Review of a nanobody design against a bacterial GIY-YIG domain-containing protein

The starting design was a 122-residue nanobody (VHH) modelled against a bacterial GIY-YIG domain-containing protein. All structures and outcomes here were computed, and none was confirmed by experiment. Numbering runs sequentially along each chain, with no antibody scheme.

Target sequence: METLYYVYVLRSLKDGMNYTGYTQNLKLRFEQHTKGKVESTKNRRPLVLIYFEGCLNQQDATHREKYLKTHYGKMYLKNRLKHWHDESSNLI

Starting design: QVQLVETGGGLVQAGGSLRLSCAASGNISRINIMGWYRQAPGKQRELVAAIDSDGDPHYADSVQGRFTISRDNAKNAVYLQMNSLTPEDTAVYFCNAIEQDPSIGLATGQYWGQGTQVTVSS

Modelled complex:
């Protein structure tokens, strides 16, 4: 049975900044964030899940997580999600 | 497909109170987080308070202890009780709702009301 390894991105509604993380269980990990069980994000709630990627190798996922936390990775993600934001919110 | 209607804004003296209401209608089955943002002239829109369908509230630091958000899931409405108001609270207040997919909770959209003016005189 194939195991998926997820890299995910949350947006804080409190500060407007992103958080990038890694997990094998996306639903459980997102729930932990929203219930204040994750120290790095508990004071940044409410959080919304805006992006995730899955792959079949744990080292590829953790490498991707590290990249998305760099300046260049943040620019990549901003461009990747540009149209989703414009279309899904009905906001300028 | 979701409409948000705010009421309850107005003019109030410093130290006073107001209660804002926001009713959601339309295709509301996937709405989870609802809340209030505010925008003063020349400033960026900022979160004031938000509450999910489980009733877990969150507040901006500047309003903690003075404002209370509550939610009536049967009426699909949220309320913001604003106490101990100061002139710095003067802004247009916008109701907001976040749509999430039911499987993993991906944020699939958001909706805004037209805004209601709150003016606090000194």

The binder's CDR3 lay along a target strand, with A107 hydrogen bonded backbone to backbone with target L49 and resting against W84. Binder I98, I104 and L106 covered hydrophobic target residues, among them L13, V48, L26, I50 and F52. In CDR2, H58 met target R45 and P46, and framework D61 formed a salt bridge with target K14. Each round changed the binder and was compared with the reference, the best design up to then.

In round 1, the I98F, T108N variant showed reduced predicted binding. In CDR3, F98 met the same target L13 and V48 as the isoleucine, while N108 gave up a faint contact with target W84. Binder Q110 gained a hydrogen bond to the backbone of target S88. The ring found no new partner, but the contacts did not clearly explain the loss.

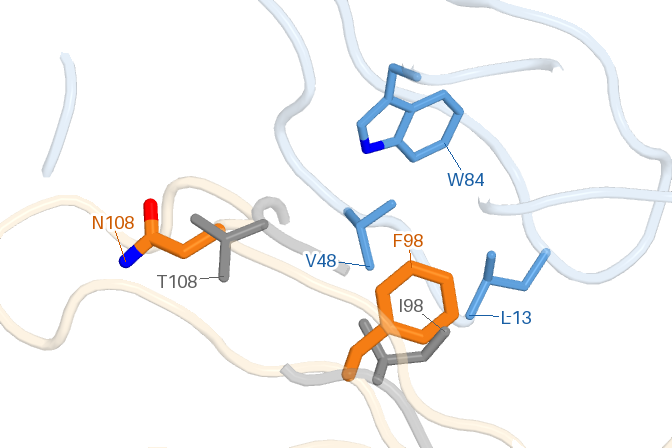
I98F and T108N near target L13, V48 and W84, with old side chains gray, new ones orange and target residues blue. These views use one predicted model apiece and draw its polar contacts as dashes; some don't hold up in repeat predictions, and the text doesn't count them.

From what the model said, A107E with Y111I in round 2 likely had no effect on binding. E107 kept the backbone bond to target L49 and exchanged W84 for V48, I50 and a salt bridge with R11. Position 111 had no lasting contact either way. The cost of placing a charge beside hydrophobic residues may have offset the new bridge.

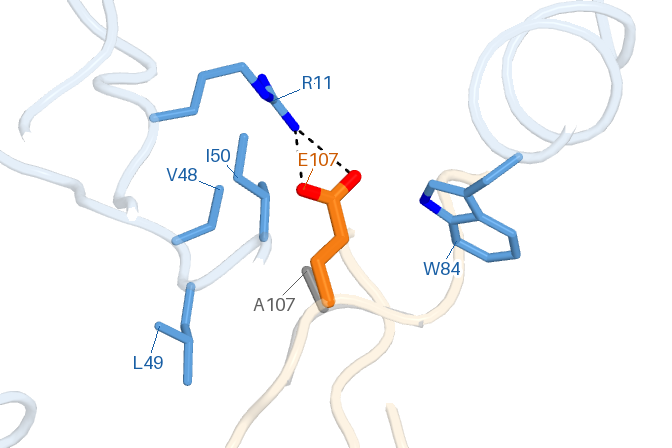
A107E with target R11, V48, L49, I50 and W84.

Round 3 flagged G105N as probably indistinguishable from the reference in predicted binding. The CDR3 glycine had only grazed target F30 and L49, whereas asparagine settled against F30. A small polar side chain fitted there, but perhaps buried too little surface to matter.

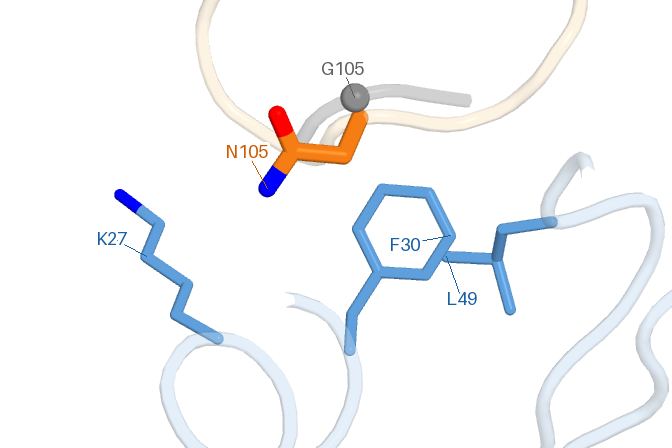
G105N with target K27, F30 and L49.

The L106M variant of round 4 showed unchanged predicted binding. Methionine covered target L49, I50 and F52 just as leucine had, suggesting that this stretch of strand accepted either flexible, nonpolar side chain.

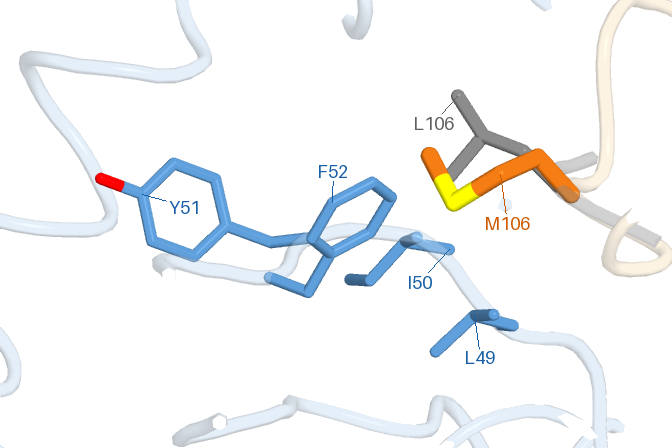
L106M with target L49, I50, Y51 and F52.

According to the model, A50E, I104L and G109L in round 5 likely diminished binding greatly. Binder A50 had brushed target P46, I104 had lain against target L26 and F52, and G109 had no regular partner. The variant could not be placed reliably, so its contacts were unknown. A charge beside the proline or a stiffer CDR3 could have been responsible, but neither was tested alone.

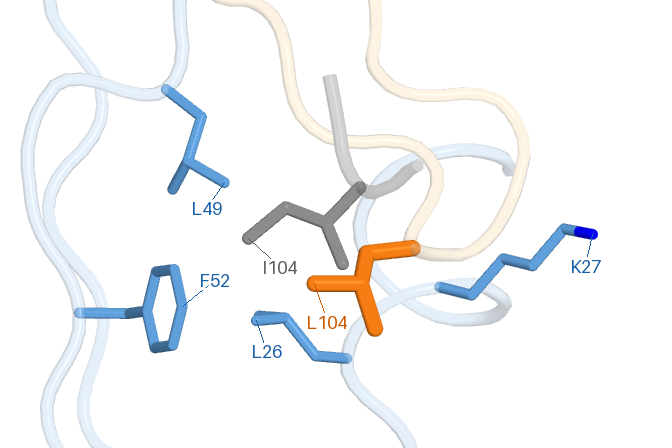
I104L with target L26, K27, L49 and F52.

Round 6 flagged A50W with G105F as probably level with the reference in predicted binding. W50 reached target R45 and P46, and F105 lay against target K27 and F30. The binder shifted, adding contacts with target Y51 and N90 but pulling I33 off target L13 and H58 off target R45 and P46. These gains and losses may have cancelled.

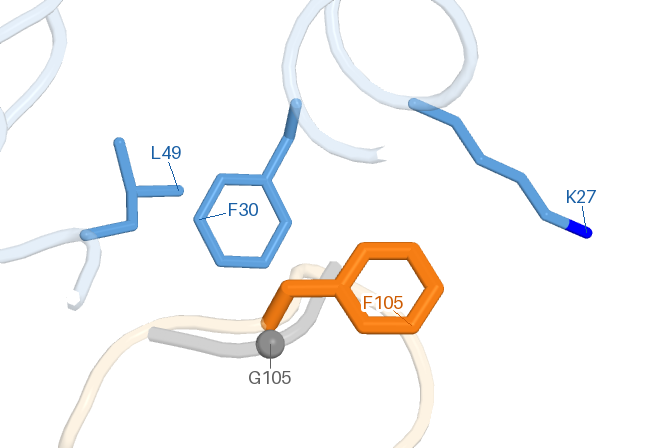
G105F with target K27, F30 and L49.

In round 7, the I98V, L106F, G109T variant showed reduced predicted binding. The shorter V98 scarcely reached target L13 and V48, F106 traded target F52 for Y51, and T109 stayed clear of the target. Binder I33 picked up target P46. Thinner hydrophobic cover at 98 or the ring at 106 could each have contributed.

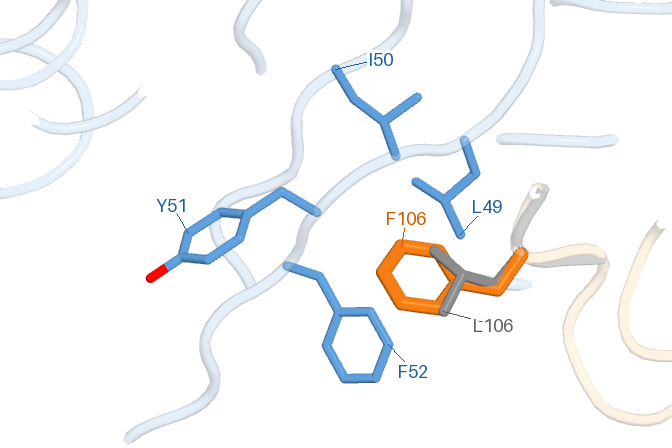
L106F with target L49, I50, Y51 and F52.

The model indicated that Q100Y, L106F and A107V in round 8 likely diminished binding. Q100 had skimmed target F30, while Y100 turned to V48. F106 added target Y51 to the leucine's partners. V107 also met target V48, but the backbone bond to L49 and the W84 contact were gone. That bond may have mattered more than the added bulk, though no single change could be blamed.

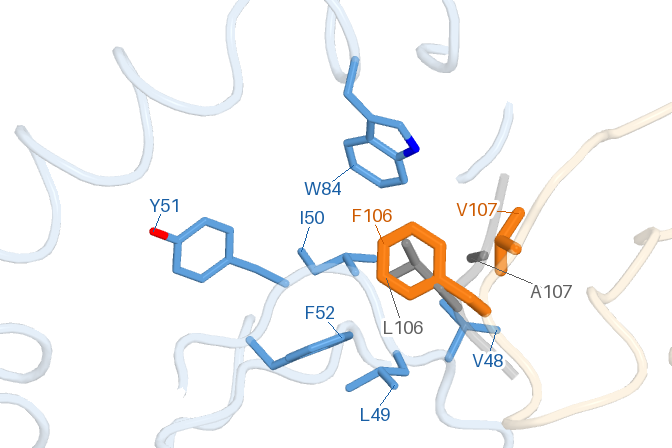
L106F and A107V with target V48 through F52 and W84.

Round 9 flagged H58F, L106V and G109K as probably indistinguishable from the reference in modelled binding. F58 kept target R45 and P46, V106 kept target L49, I50 and F52, and K109 came only loosely near target W84 and E87. Nonpolar replacements apparently did the same work as the original side chains.

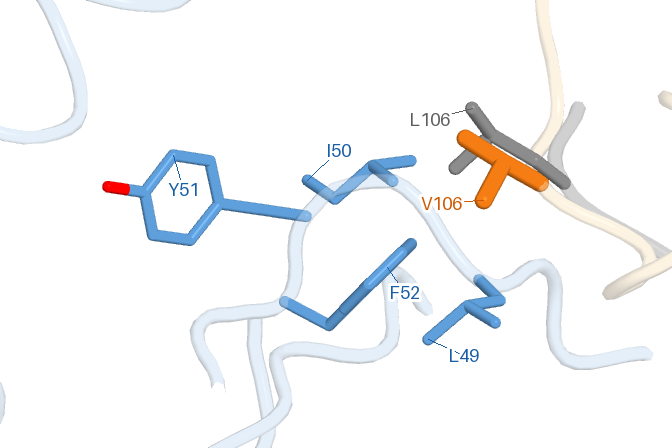
L106V with target L49, I50, Y51 and F52.

The G105W variant of round 10 showed improved predicted binding. Where glycine had made only glancing contact, tryptophan spread across L26, K27 and F30 on a target helix. Binder L106 also gained target Y51, and framework Y37 gained target L91. The broad indole probably buried surface that asparagine and phenylalanine had not, notably at L26. This design became the reference.

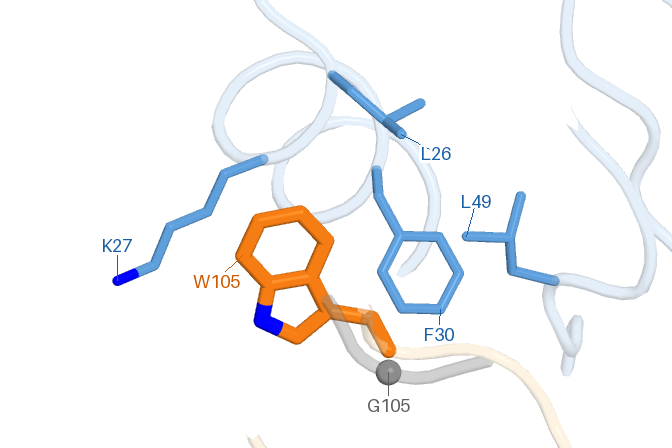
G105W with target L26, K27, F30 and L49.

From what the model said, I33L, Y59F and L106F in round 11 likely diminished binding sharply. In CDR1, L33 moved from target L13 to P46. F59 remained marginal at target K14, and F106 kept the leucine's partners. Binder L47 lay against target P46, but A50 lost that contact, and A107 lost a backbone hydrogen bond that the reference made to target W84. L106F had now appeared in three weaker predictions, though never alone.

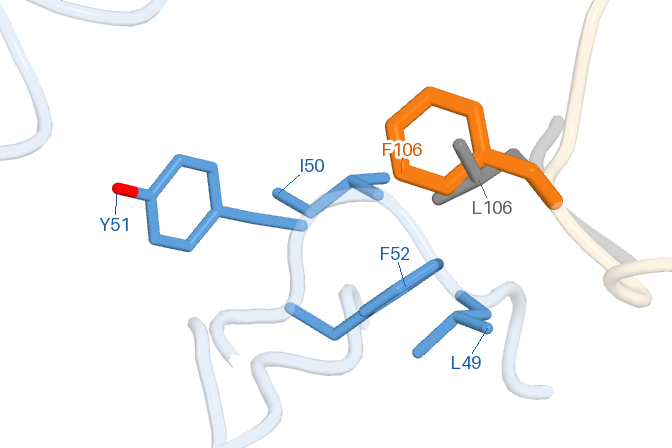
L106F beside target L49, I50, Y51 and F52.

Round 12 flagged I33V, H58Y and T108A as probably much looser than the reference in the model. V33 still met target L13 and Y58 still met target R45 and P46, while A108 lost the light touch on target W84. The binder shifted and its Y37 left target L91. These modest differences did not account for so large a drop.

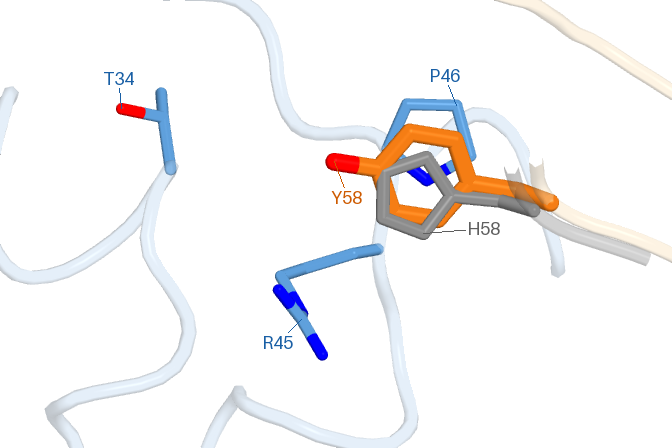
H58Y with target T34, R45 and P46.

In round 13, the W105F, A107W variant showed greatly reduced predicted binding. F105 held target F30 and reached E31 but released L26 and K27. W107 lay against target V48 and W84, keeping the backbone bond to L49 but losing the one to W84. Binder L106 also left target Y51. Poorer cover of the helix, crowding at 107, or both could explain this.

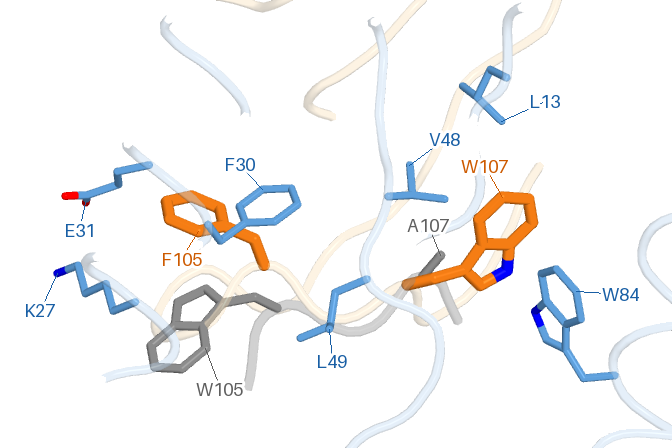
A107W and W105F with target residues including K27, F30, E31, V48, L49 and W84.

By the model's account, D52Y, H58I and A107V in round 14 likely enhanced binding. In CDR2, D52 had no steady partner, whereas Y52 rested on target T34 and P46 and hydrogen bonded to the backbone of target L47. I58 kept target R45 and P46. V107 extended the alanine's V48 contact to target I50, W84 and L91, giving up the bond to W84 but, unlike in round 8, keeping the one to L49. Among other rearrangements, binder Q110 bonded to the backbone of target N90, and D61 lost its salt bridge with target K14. Both the tyrosine and the valine plausibly helped by filling unused space. All three changes entered the reference.

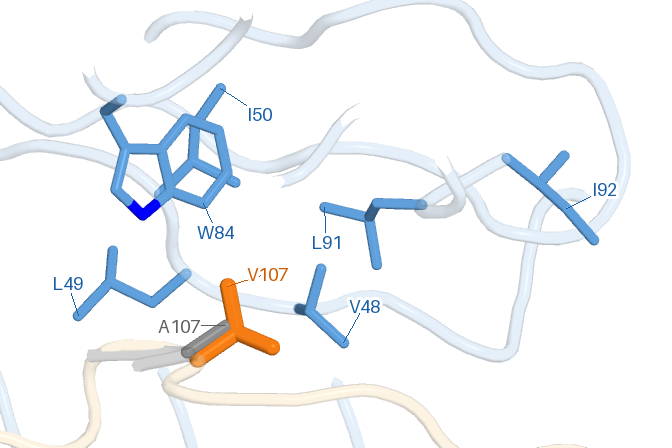
A107V with target V48, L49, I50, W84, L91 and I92.

Round 15 flagged D54Y as probably indistinguishable from the reference in predicted binding. The CDR2 aspartate had hovered near target K35. Tyrosine leaned on that lysine and bonded to the backbone of target T34, while binder D56 gained a salt bridge with target R45. Such contacts may have been too exposed to water to add much.

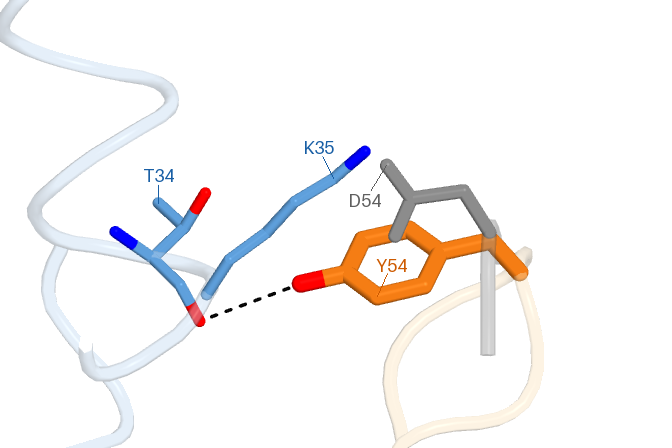
D54Y with target T34 and K35.

The I33T, Y52S, D56S variant of round 16 showed greatly reduced predicted binding. T33 lost target P46, and S52 lost all of the tyrosine's contacts with target T34, P46 and L47. Position 56 had no steady partner before or after. CDR3 also lost contact with target L26, I50 and Y51. Small polar residues around the proline seemed to loosen the wider interface, though the changes were not separated.

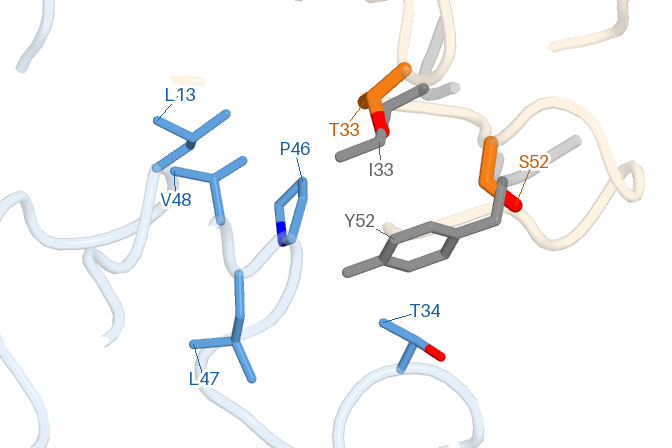
Y52S and I33T with target L13, T34, P46, L47 and V48.

From what the model said, Q100E in round 17 likely had no effect on binding. Glutamine and glutamate both only skimmed target F30, so the new charge probably stayed in solvent.

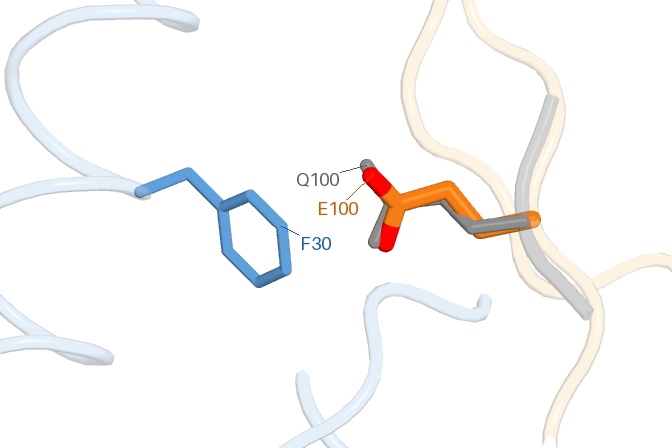
Q100E with target F30.

Round 18 flagged I104T with Q110A as probably tighter than the reference in the model. T104 kept the isoleucine's contact with target F52. A110 preserved a hydrogen bond to target N90, through its own backbone, and nestled against N90 and L91. In the framework, W112 gained contact and a hydrogen bond with target N90, and Y37 bonded to the backbone of target L13. The smaller residue at 110 may have let the target's tail draw closer, but neither change was isolated. Both were kept.

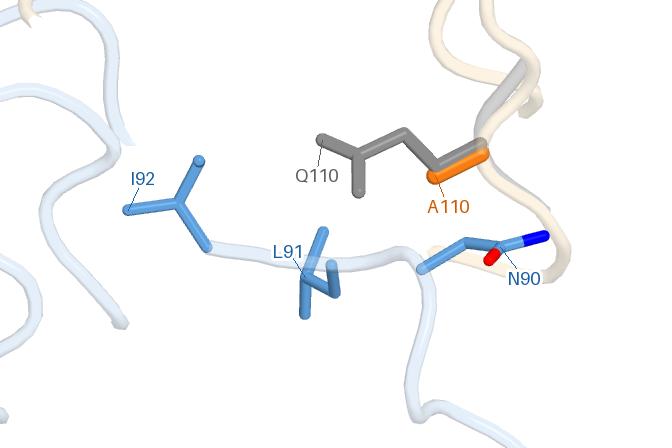
Q110A with target N90, L91 and I92.

That design was the best overall. It carried D52Y, H58I, I104T, G105W, A107V and Q110A, had a confidently modelled interface, and was predicted to bind far better than the start.

Final design: QVQLVETGGGLVQAGGSLRLSCAASGNISRINIMGWYRQAPGKQRELVAAIYSDGDPIYADSVQGRFTISRDNAKNAVYLQMNSLTPEDTAVYFCNAIEQDPSTWLVTGAYWGQGTQVTVSS

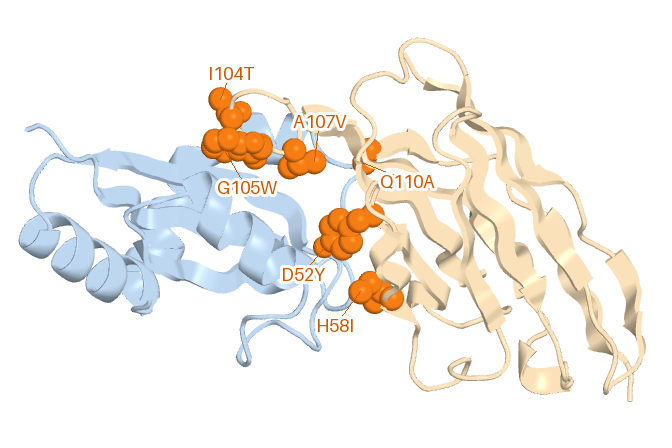
The whole final complex, with the target pale blue, the binder pale orange and side chains that differ from the start as orange spheres.

The predictions favored a CDR3 bonded to the backbone of target L49, with hydrophobic side chains around that bond. The clearest preference, and the only gain traced to a single change, was tryptophan at binder 105 over target L26, K27 and F30. Position 106 suited an aliphatic residue along target L49 to F52, and 107 accommodated valine against target V48 and I50. Around target P46, the favored designs had isoleucine at binder 33 and 58 and tyrosine at 52. They kept I98 on target L13, and the best used a small residue at 110, with framework W112, to meet target N90 to I92.

The predictions argued against phenylalanine at binder 106, tryptophan at 107, glutamate at 50, replacing I98 or T108, and small polar residues at 33 and 52, although each was seen only alongside other changes. Extra charge or polar contacts at the rim brought no predicted gain.